The target is a DUF4219 domain-containing protein from Ananas comosus var. bracteatus.

Target sequence: MALNRMIQPQLPKFTGKNFDYWSIQIKCLFSSQKLWDIVKDGFKDVTDSEFEILTAAKKEALKDCRKKDRKALFFLYQAVDEAIFERLSNAKIAKEAWDMLERVIEVQIK

Starting binder sequence: MLSPAEIIVKELKKFGGGFIEQVTESPDSVNLYSKELASEEEAKEAKEILRKIYEKNKDLFEKLIIKQPKLDDKYYLVIEFRKRPQ

All structures and binding effects described here come from computation, not measurement.

## Variant 1: Lys67→Trp

Lys67→Trp was predicted to destabilize the complex severely. On the binder's third strand, Lys67 had hydrogen-bonded to the backbone of target Tyr77 and Val80 while lying against target Phe85. With tryptophan, no reliable binding arrangement emerged. A rigid indole probably could not replace a slender chain whose amino tip reaches backbone carbonyls. The starting design remained the running best.

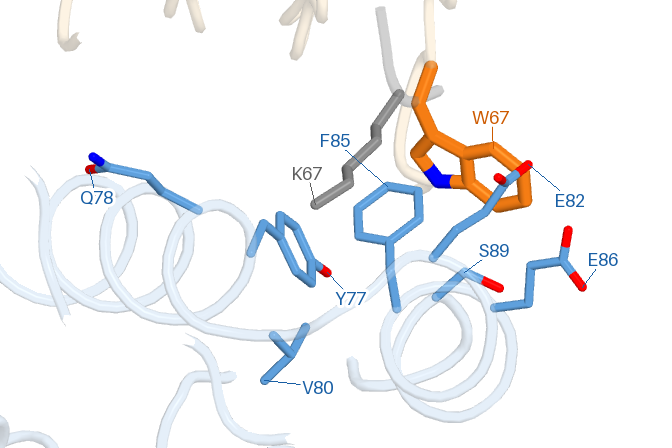
Lys67→Trp near target Tyr77, Val80 and Phe85, with the old side chain gray, the new one orange and target residues blue. Here and below, any dashes link polar atoms that lie close in one sampled model; a bond that most other predictions lack is treated as absent in the text.

## Variant 2: Glu21→Gln

Predicted affinity was far lower with Glu21→Gln. Glu21, on the binder's first strand, had formed a salt bridge with target Arg70 and paired its backbone with target Ala2. Glutamine keeps the shape but removes the charge, so the lost ion pair may explain why the binder's placement became uncertain.

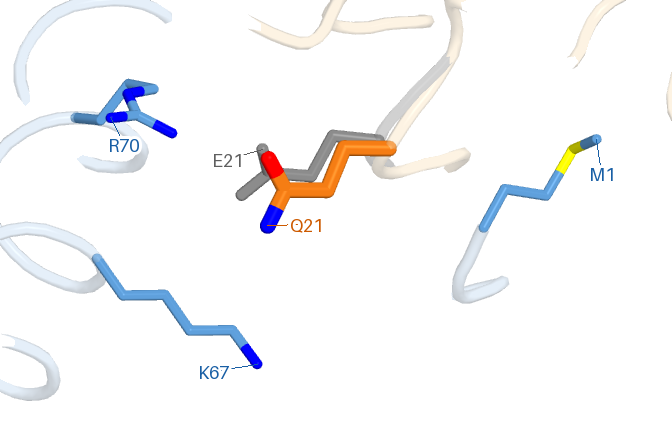
Glu21→Gln, overlaid on the earlier pose, with target Met1, Lys67 and Arg70.

## Variant 3: Pro69→Lys

Pro69→Lys gave a large predicted loss. The proline sat in a binder loop and rested against target Tyr77, whereas the lysine variant could not be docked with confidence. Proline both stiffens a loop and offers a compact face to an aromatic ring, and a flexible, charged lysine plausibly gave up both advantages.

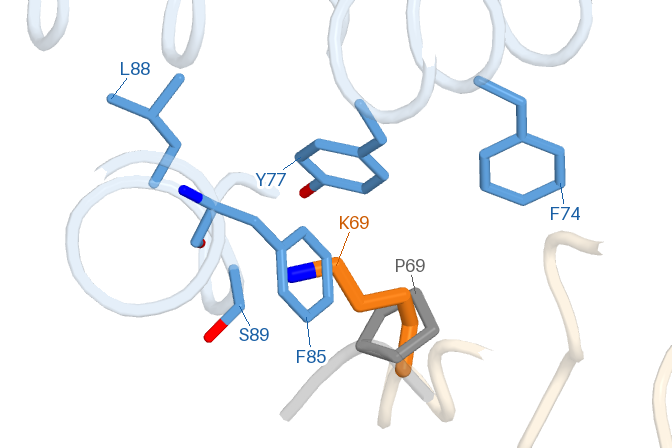
Pro69→Lys, overlaid on the earlier pose, near target Phe74, Tyr77 and Phe85.

## Variant 4: Asn31→Leu/Glu80→Trp

Asn31→Leu/Glu80→Trp was a much poorer predicted binder. Asn31, on the binder's second strand, had touched target Gln78, and Glu80, on the fourth, had formed a salt bridge with target Lys13. The variant had no dependable pose. Both mutations put hydrophobic groups beside polar partners, but their effects could not be separated.

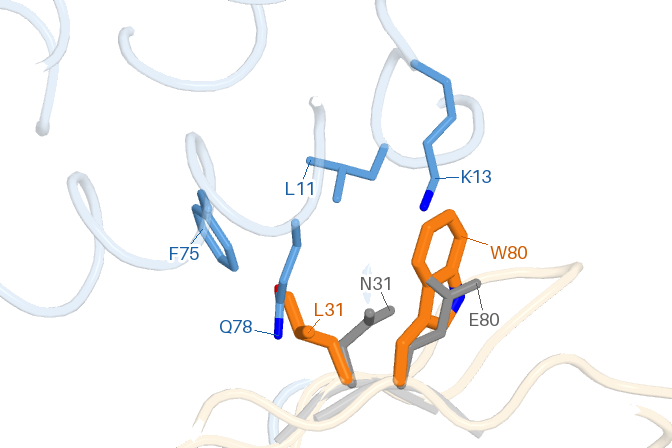
Asn31→Leu/Glu80→Trp, overlaid on the earlier pose, near target Lys13 and Gln78.

## Variant 5: Pro69→Asn

Pro69→Asn underperformed badly in silico. The binder loop's contact with target Tyr77 gave way to an unresolved complex. Asparagine is small and neutral, so lysine's length and charge were unlikely to be the whole problem at this position.

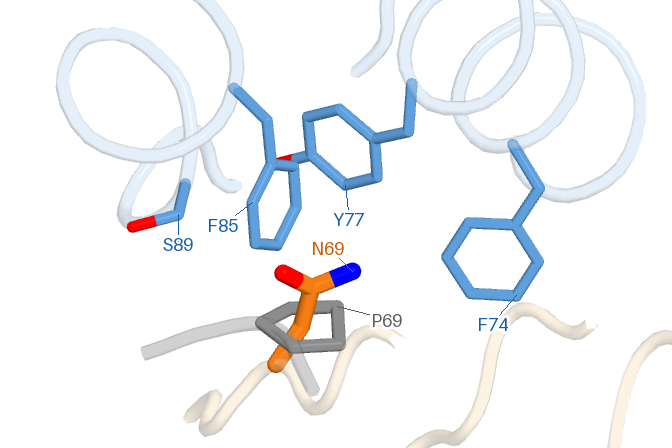
Pro69→Asn, overlaid on the earlier pose, near target Tyr77 and Phe85.

## Variant 6: Val78→Met

With Val78→Met, predicted affinity fell sharply. Val78, on the binder's fourth strand, had nestled against Phe74, Tyr77 and Gln78 of a target helix. Methionine is also hydrophobic, yet no convincing pose was found. The space may suit only a short, branched side chain, a shape that also favors strands.

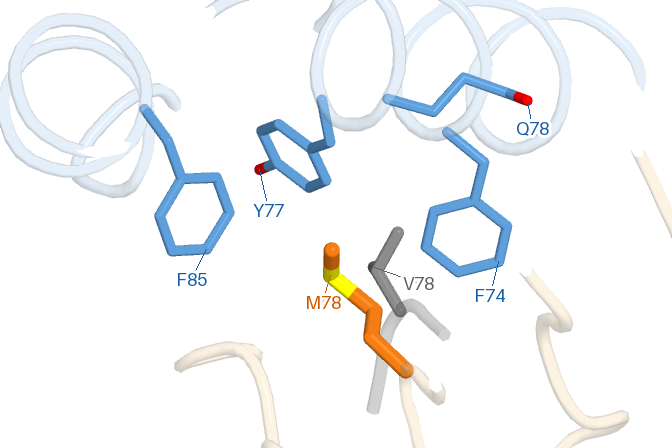
Val78→Met near target Phe74, Tyr77 and Gln78.

## Variant 7: Pro69→Val

Pro69→Val was also predicted to destabilize the complex greatly. Valine offered a small nonpolar surface in place of the one facing target Tyr77, but the binder again lacked a well-defined position. Since charged, polar and hydrophobic replacements had all lost heavily, proline's ring shape or backbone constraint seemed to be what mattered.

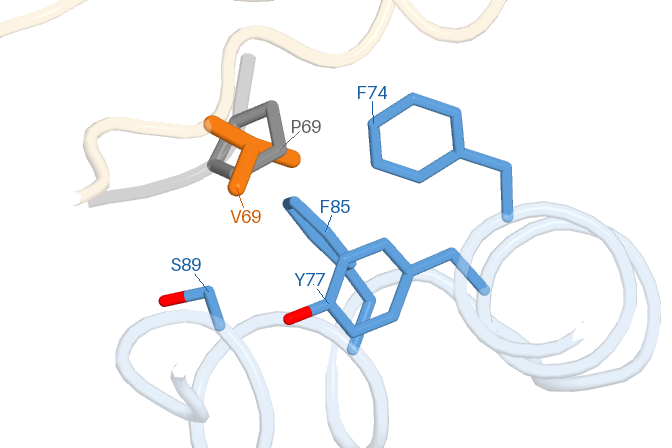
Pro69→Val, overlaid on the earlier pose, near target Phe74 and Tyr77.

## Variant 8: Pro27→Gly

Pro27→Gly left predicted affinity essentially unchanged. This binder loop proline had leaned on target Gln10. Glycine instead made a backbone hydrogen bond with target Pro9, and binder Ser26 picked up contact with target Met6, perhaps offsetting the lost packing. The mutation was not kept.

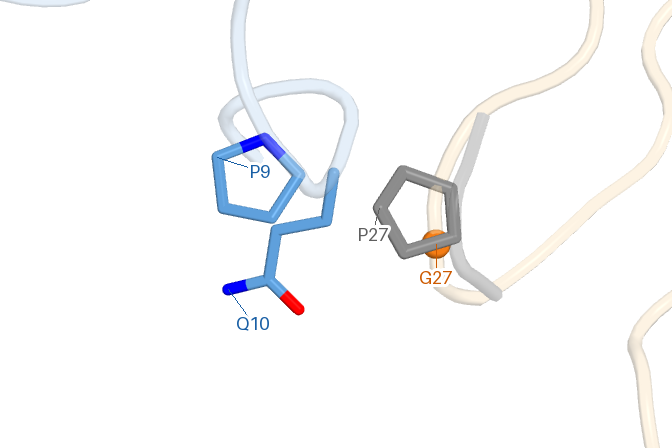
Pro27→Gly beside target Pro9 and Gln10.

## Variant 9: Ala5→Met

Ala5→Met produced a predicted gain and became the running best. In the binder's first helix, alanine had only grazed target Leu3, while the longer methionine lay against target Arg5, whose hydrocarbon stem can accept nonpolar contact.

Other contacts shifted too. Binder Ile20, Gln22 and Val23 gained interactions with target Leu3, Asn4 and Met6, respectively, while binder Glu6 lost its salt bridge to target Arg5 and binder Leu12 left target Met1. The benefit may have come from this wider rearrangement.

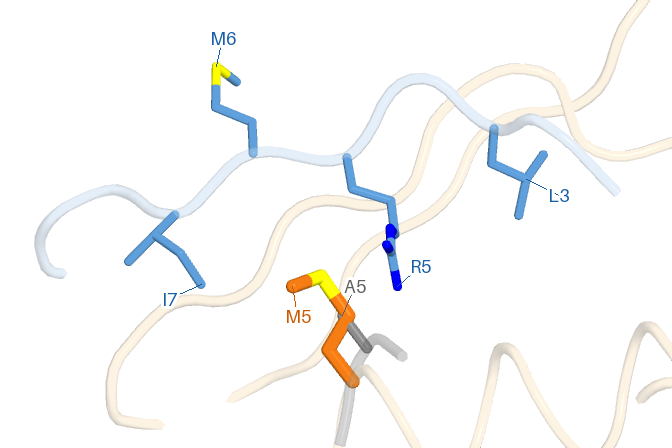
Ala5→Met near target Leu3 and Arg5.

## Variant 10: Ser26→Tyr

Adding Ser26→Tyr outperformed the running best in silico and was carried forward. Serine, on the binder's first strand, had only skimmed the target from Gln8 to Leu11. Tyrosine packed against target Met6 and Leu11, suggesting that its ring covered nonpolar surface beyond serine's reach. The contacts that binder Ile20, Gln22 and Val23 had just gained were replaced by others with target Met1 and Ala2, so the target's N-terminus appeared loosely placed.

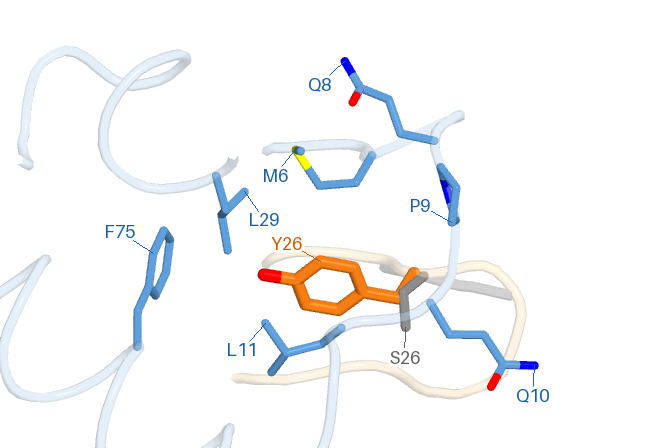
Ser26→Tyr near target Met6, Gln8 and Leu11.

## Variant 11: Glu25→Met/Val78→Ile

Predicted affinity was lower for Glu25→Met/Val78→Ile, and it was set aside. Binder Glu25 had made a salt bridge with target Arg5 and backbone hydrogen bonds with target Asn4 and Met6. Methionine lost the bridge, touched target Ile7 and shifted the backbone pairing to target Met6 and Gln8. Binder Lys13 also came near the like-charged target Arg5.

Binder Ile78 kept valine's contacts with target Phe74, Tyr77 and Gln78, consistent with a preference for branching there. The changed electrostatics were a plausible cause of the loss, but neither mutation was tested alone.

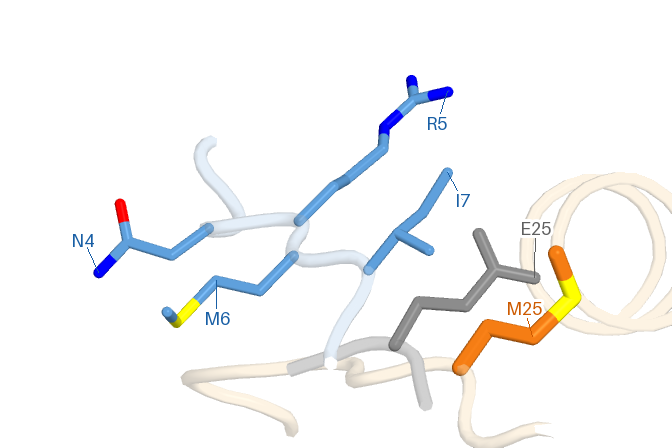
Glu25→Met alongside target Asn4, Arg5, Met6 and Ile7.

## Variant 12: Ser29→Glu/Arg82→Leu

Ser29→Glu/Arg82→Leu was a better predicted binder and became the running best. Ser29, on the binder's second strand, had made no lasting contact, whereas glutamate formed a salt bridge with target Lys13. Arg82, on the fourth strand, had held a positive charge near that same lysine, and leucine removed it without making steady contact of its own. Binder Glu80 also gained packing on target Gln78. Added attraction and relieved repulsion could both have helped, in unknown shares.

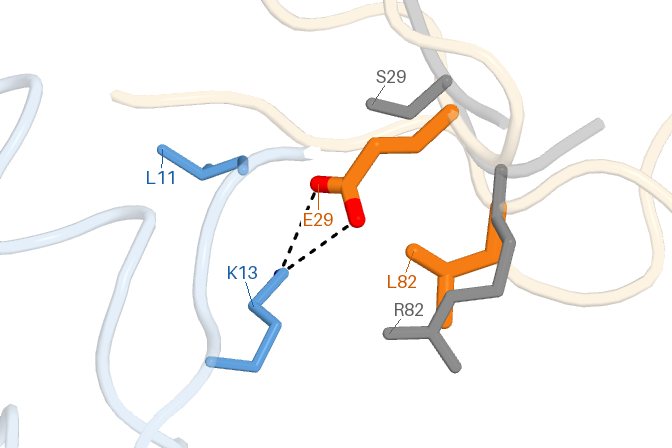
Ser29→Glu/Arg82→Leu near target Leu11 and Lys13.

## Variant 13: Gln22→Asn/Leu71→Lys

Gln22→Asn/Leu71→Lys brought a steep predicted loss. Gln22, on the binder's first strand, had no persistent partner, and Leu71, in a binder loop, only brushed target Asn90, Ala91 and Lys92. The variant's position on the target was poorly determined. A new lysine might have repelled target Lys92, but such light contacts did not explain so large an effect.

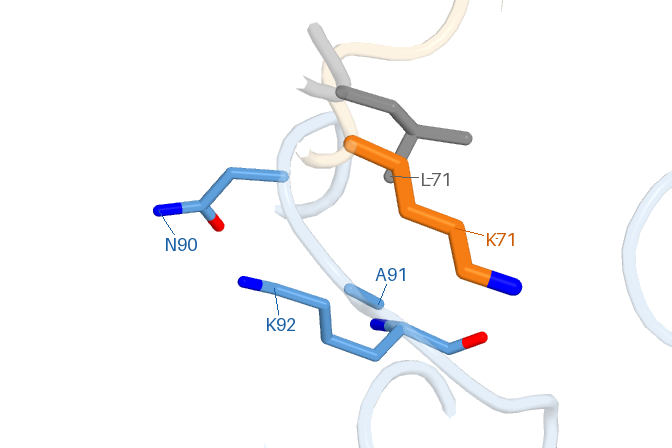
Leu71→Lys, overlaid on the earlier pose, near target Asn90, Ala91 and Lys92.

## Variant 14: Tyr26→Ser/Leu71→Met

Tyr26→Ser/Leu71→Met fell far below the running best in silico. Binder Tyr26, by then resting on target Gln8 and Leu11, gave way to a serine that touched and hydrogen-bonded to target Gln10. Binder Met71 made only glancing contacts, as leucine had. Hydrogen bonds from binder Asp28 to target Gln10 and from binder Ile79 to target Gln78 disappeared, despite some new packing elsewhere. The result agreed with tyrosine's earlier benefit, although Met71 may have contributed.

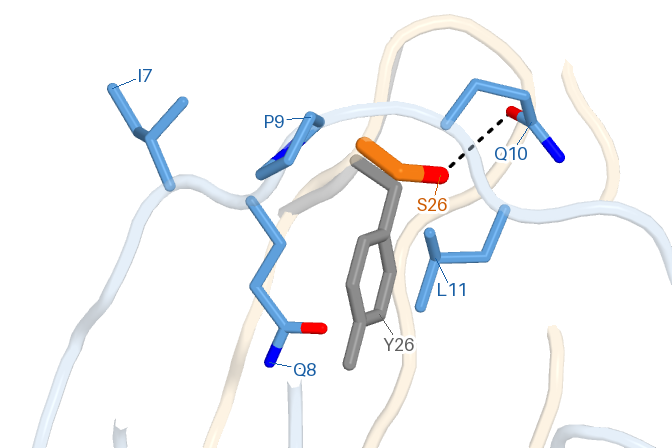
Tyr26→Ser near target Gln8, Gln10 and Leu11.

## Variant 15: Asp28→Glu/Lys67→Gln

Asp28→Glu/Lys67→Gln was predicted to destabilize the complex substantially. In its binder loop, Glu28 still touched target Gln10, though it now hydrogen-bonded through backbone. Binder Gln67 stayed against target Phe85 but lost lysine's hydrogen bonds to the backbone of target Tyr77 and Val80, along with its contact with target Glu82. Binder Lys63 also lost its salt bridge to that glutamate. Together with the tryptophan result, this pointed to lysine's charged tip, though Glu28 could have shared responsibility.

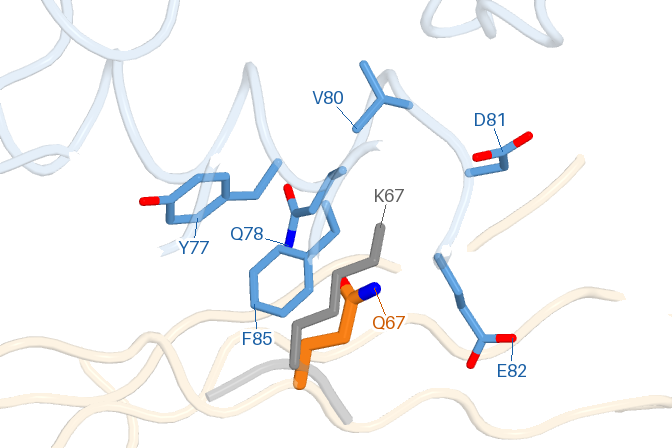
Lys67→Gln near target Tyr77, Val80, Glu82 and Phe85.

## Variant 16: Glu6→Arg

Glu6→Arg made no appreciable difference to predicted affinity and was not retained. In the binder's first helix, glutamate had by then only a faint contact with target Arg5. Arginine had no stable partner, while binder Val9 gained contact with target Met1. The charge reversal was probably tolerated because this position had little part in the interface.

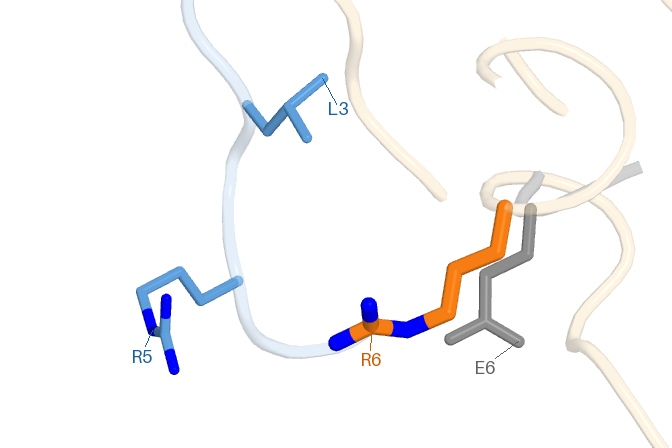
Glu6→Arg near target Leu3 and Arg5.

## What the target favors

The best design overall was variant 12, carrying Ala5→Met/Ser26→Tyr/Ser29→Glu/Arg82→Leu. It was a far better predicted binder than the start, with a confidently modelled interface.

Final binder sequence: MLSPMEIIVKELKKFGGGFIEQVTEYPDEVNLYSKELASEEEAKEAKEILRKIYEKNKDLFEKLIIKQPKLDDKYYLVIEFLKRPQ

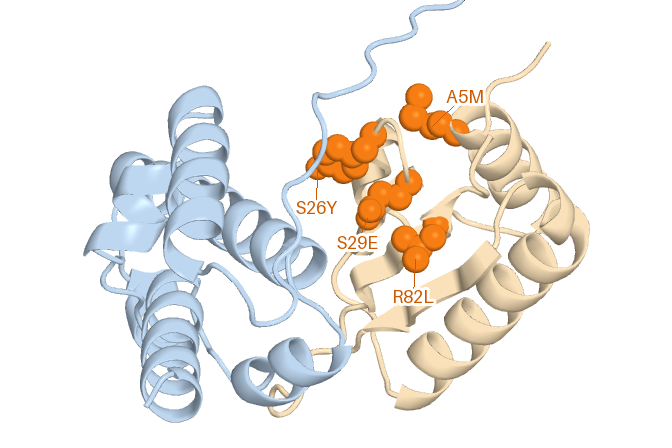
The final complex, with the target pale blue, the binder pale orange and side chains that differ from the start as orange spheres.

Against the target's Phe74, Tyr77 and Phe85, the predictions favored closely fitted binder residues: lysine at 67 to reach the backbone, proline at 69 and a short, branched side chain at 78. Binder Tyr33 and Tyr76 added aromatic packing, and Lys63 and Lys70 paired with target Glu82 and Glu86, although these four were never varied.

Along the target's N-terminal stretch, the predictions favored backbone pairing with the binder's first strand and an aromatic ring at 26 against target Leu11. Around target Lys13, they favored acidic binder residues at 29 and 80 and a neutral one at 82. Binder Met5 and Glu21 were also preferred, though neither held a steady contact in the final model.

The predictions argued against replacing binder Lys67 or Pro69, putting a long side chain at 78, or neutralizing Glu21. Less firmly, they disfavored changing binder Leu71, trading Glu25 or Glu80 for hydrophobic residues, and placing positive charge beside target Lys13.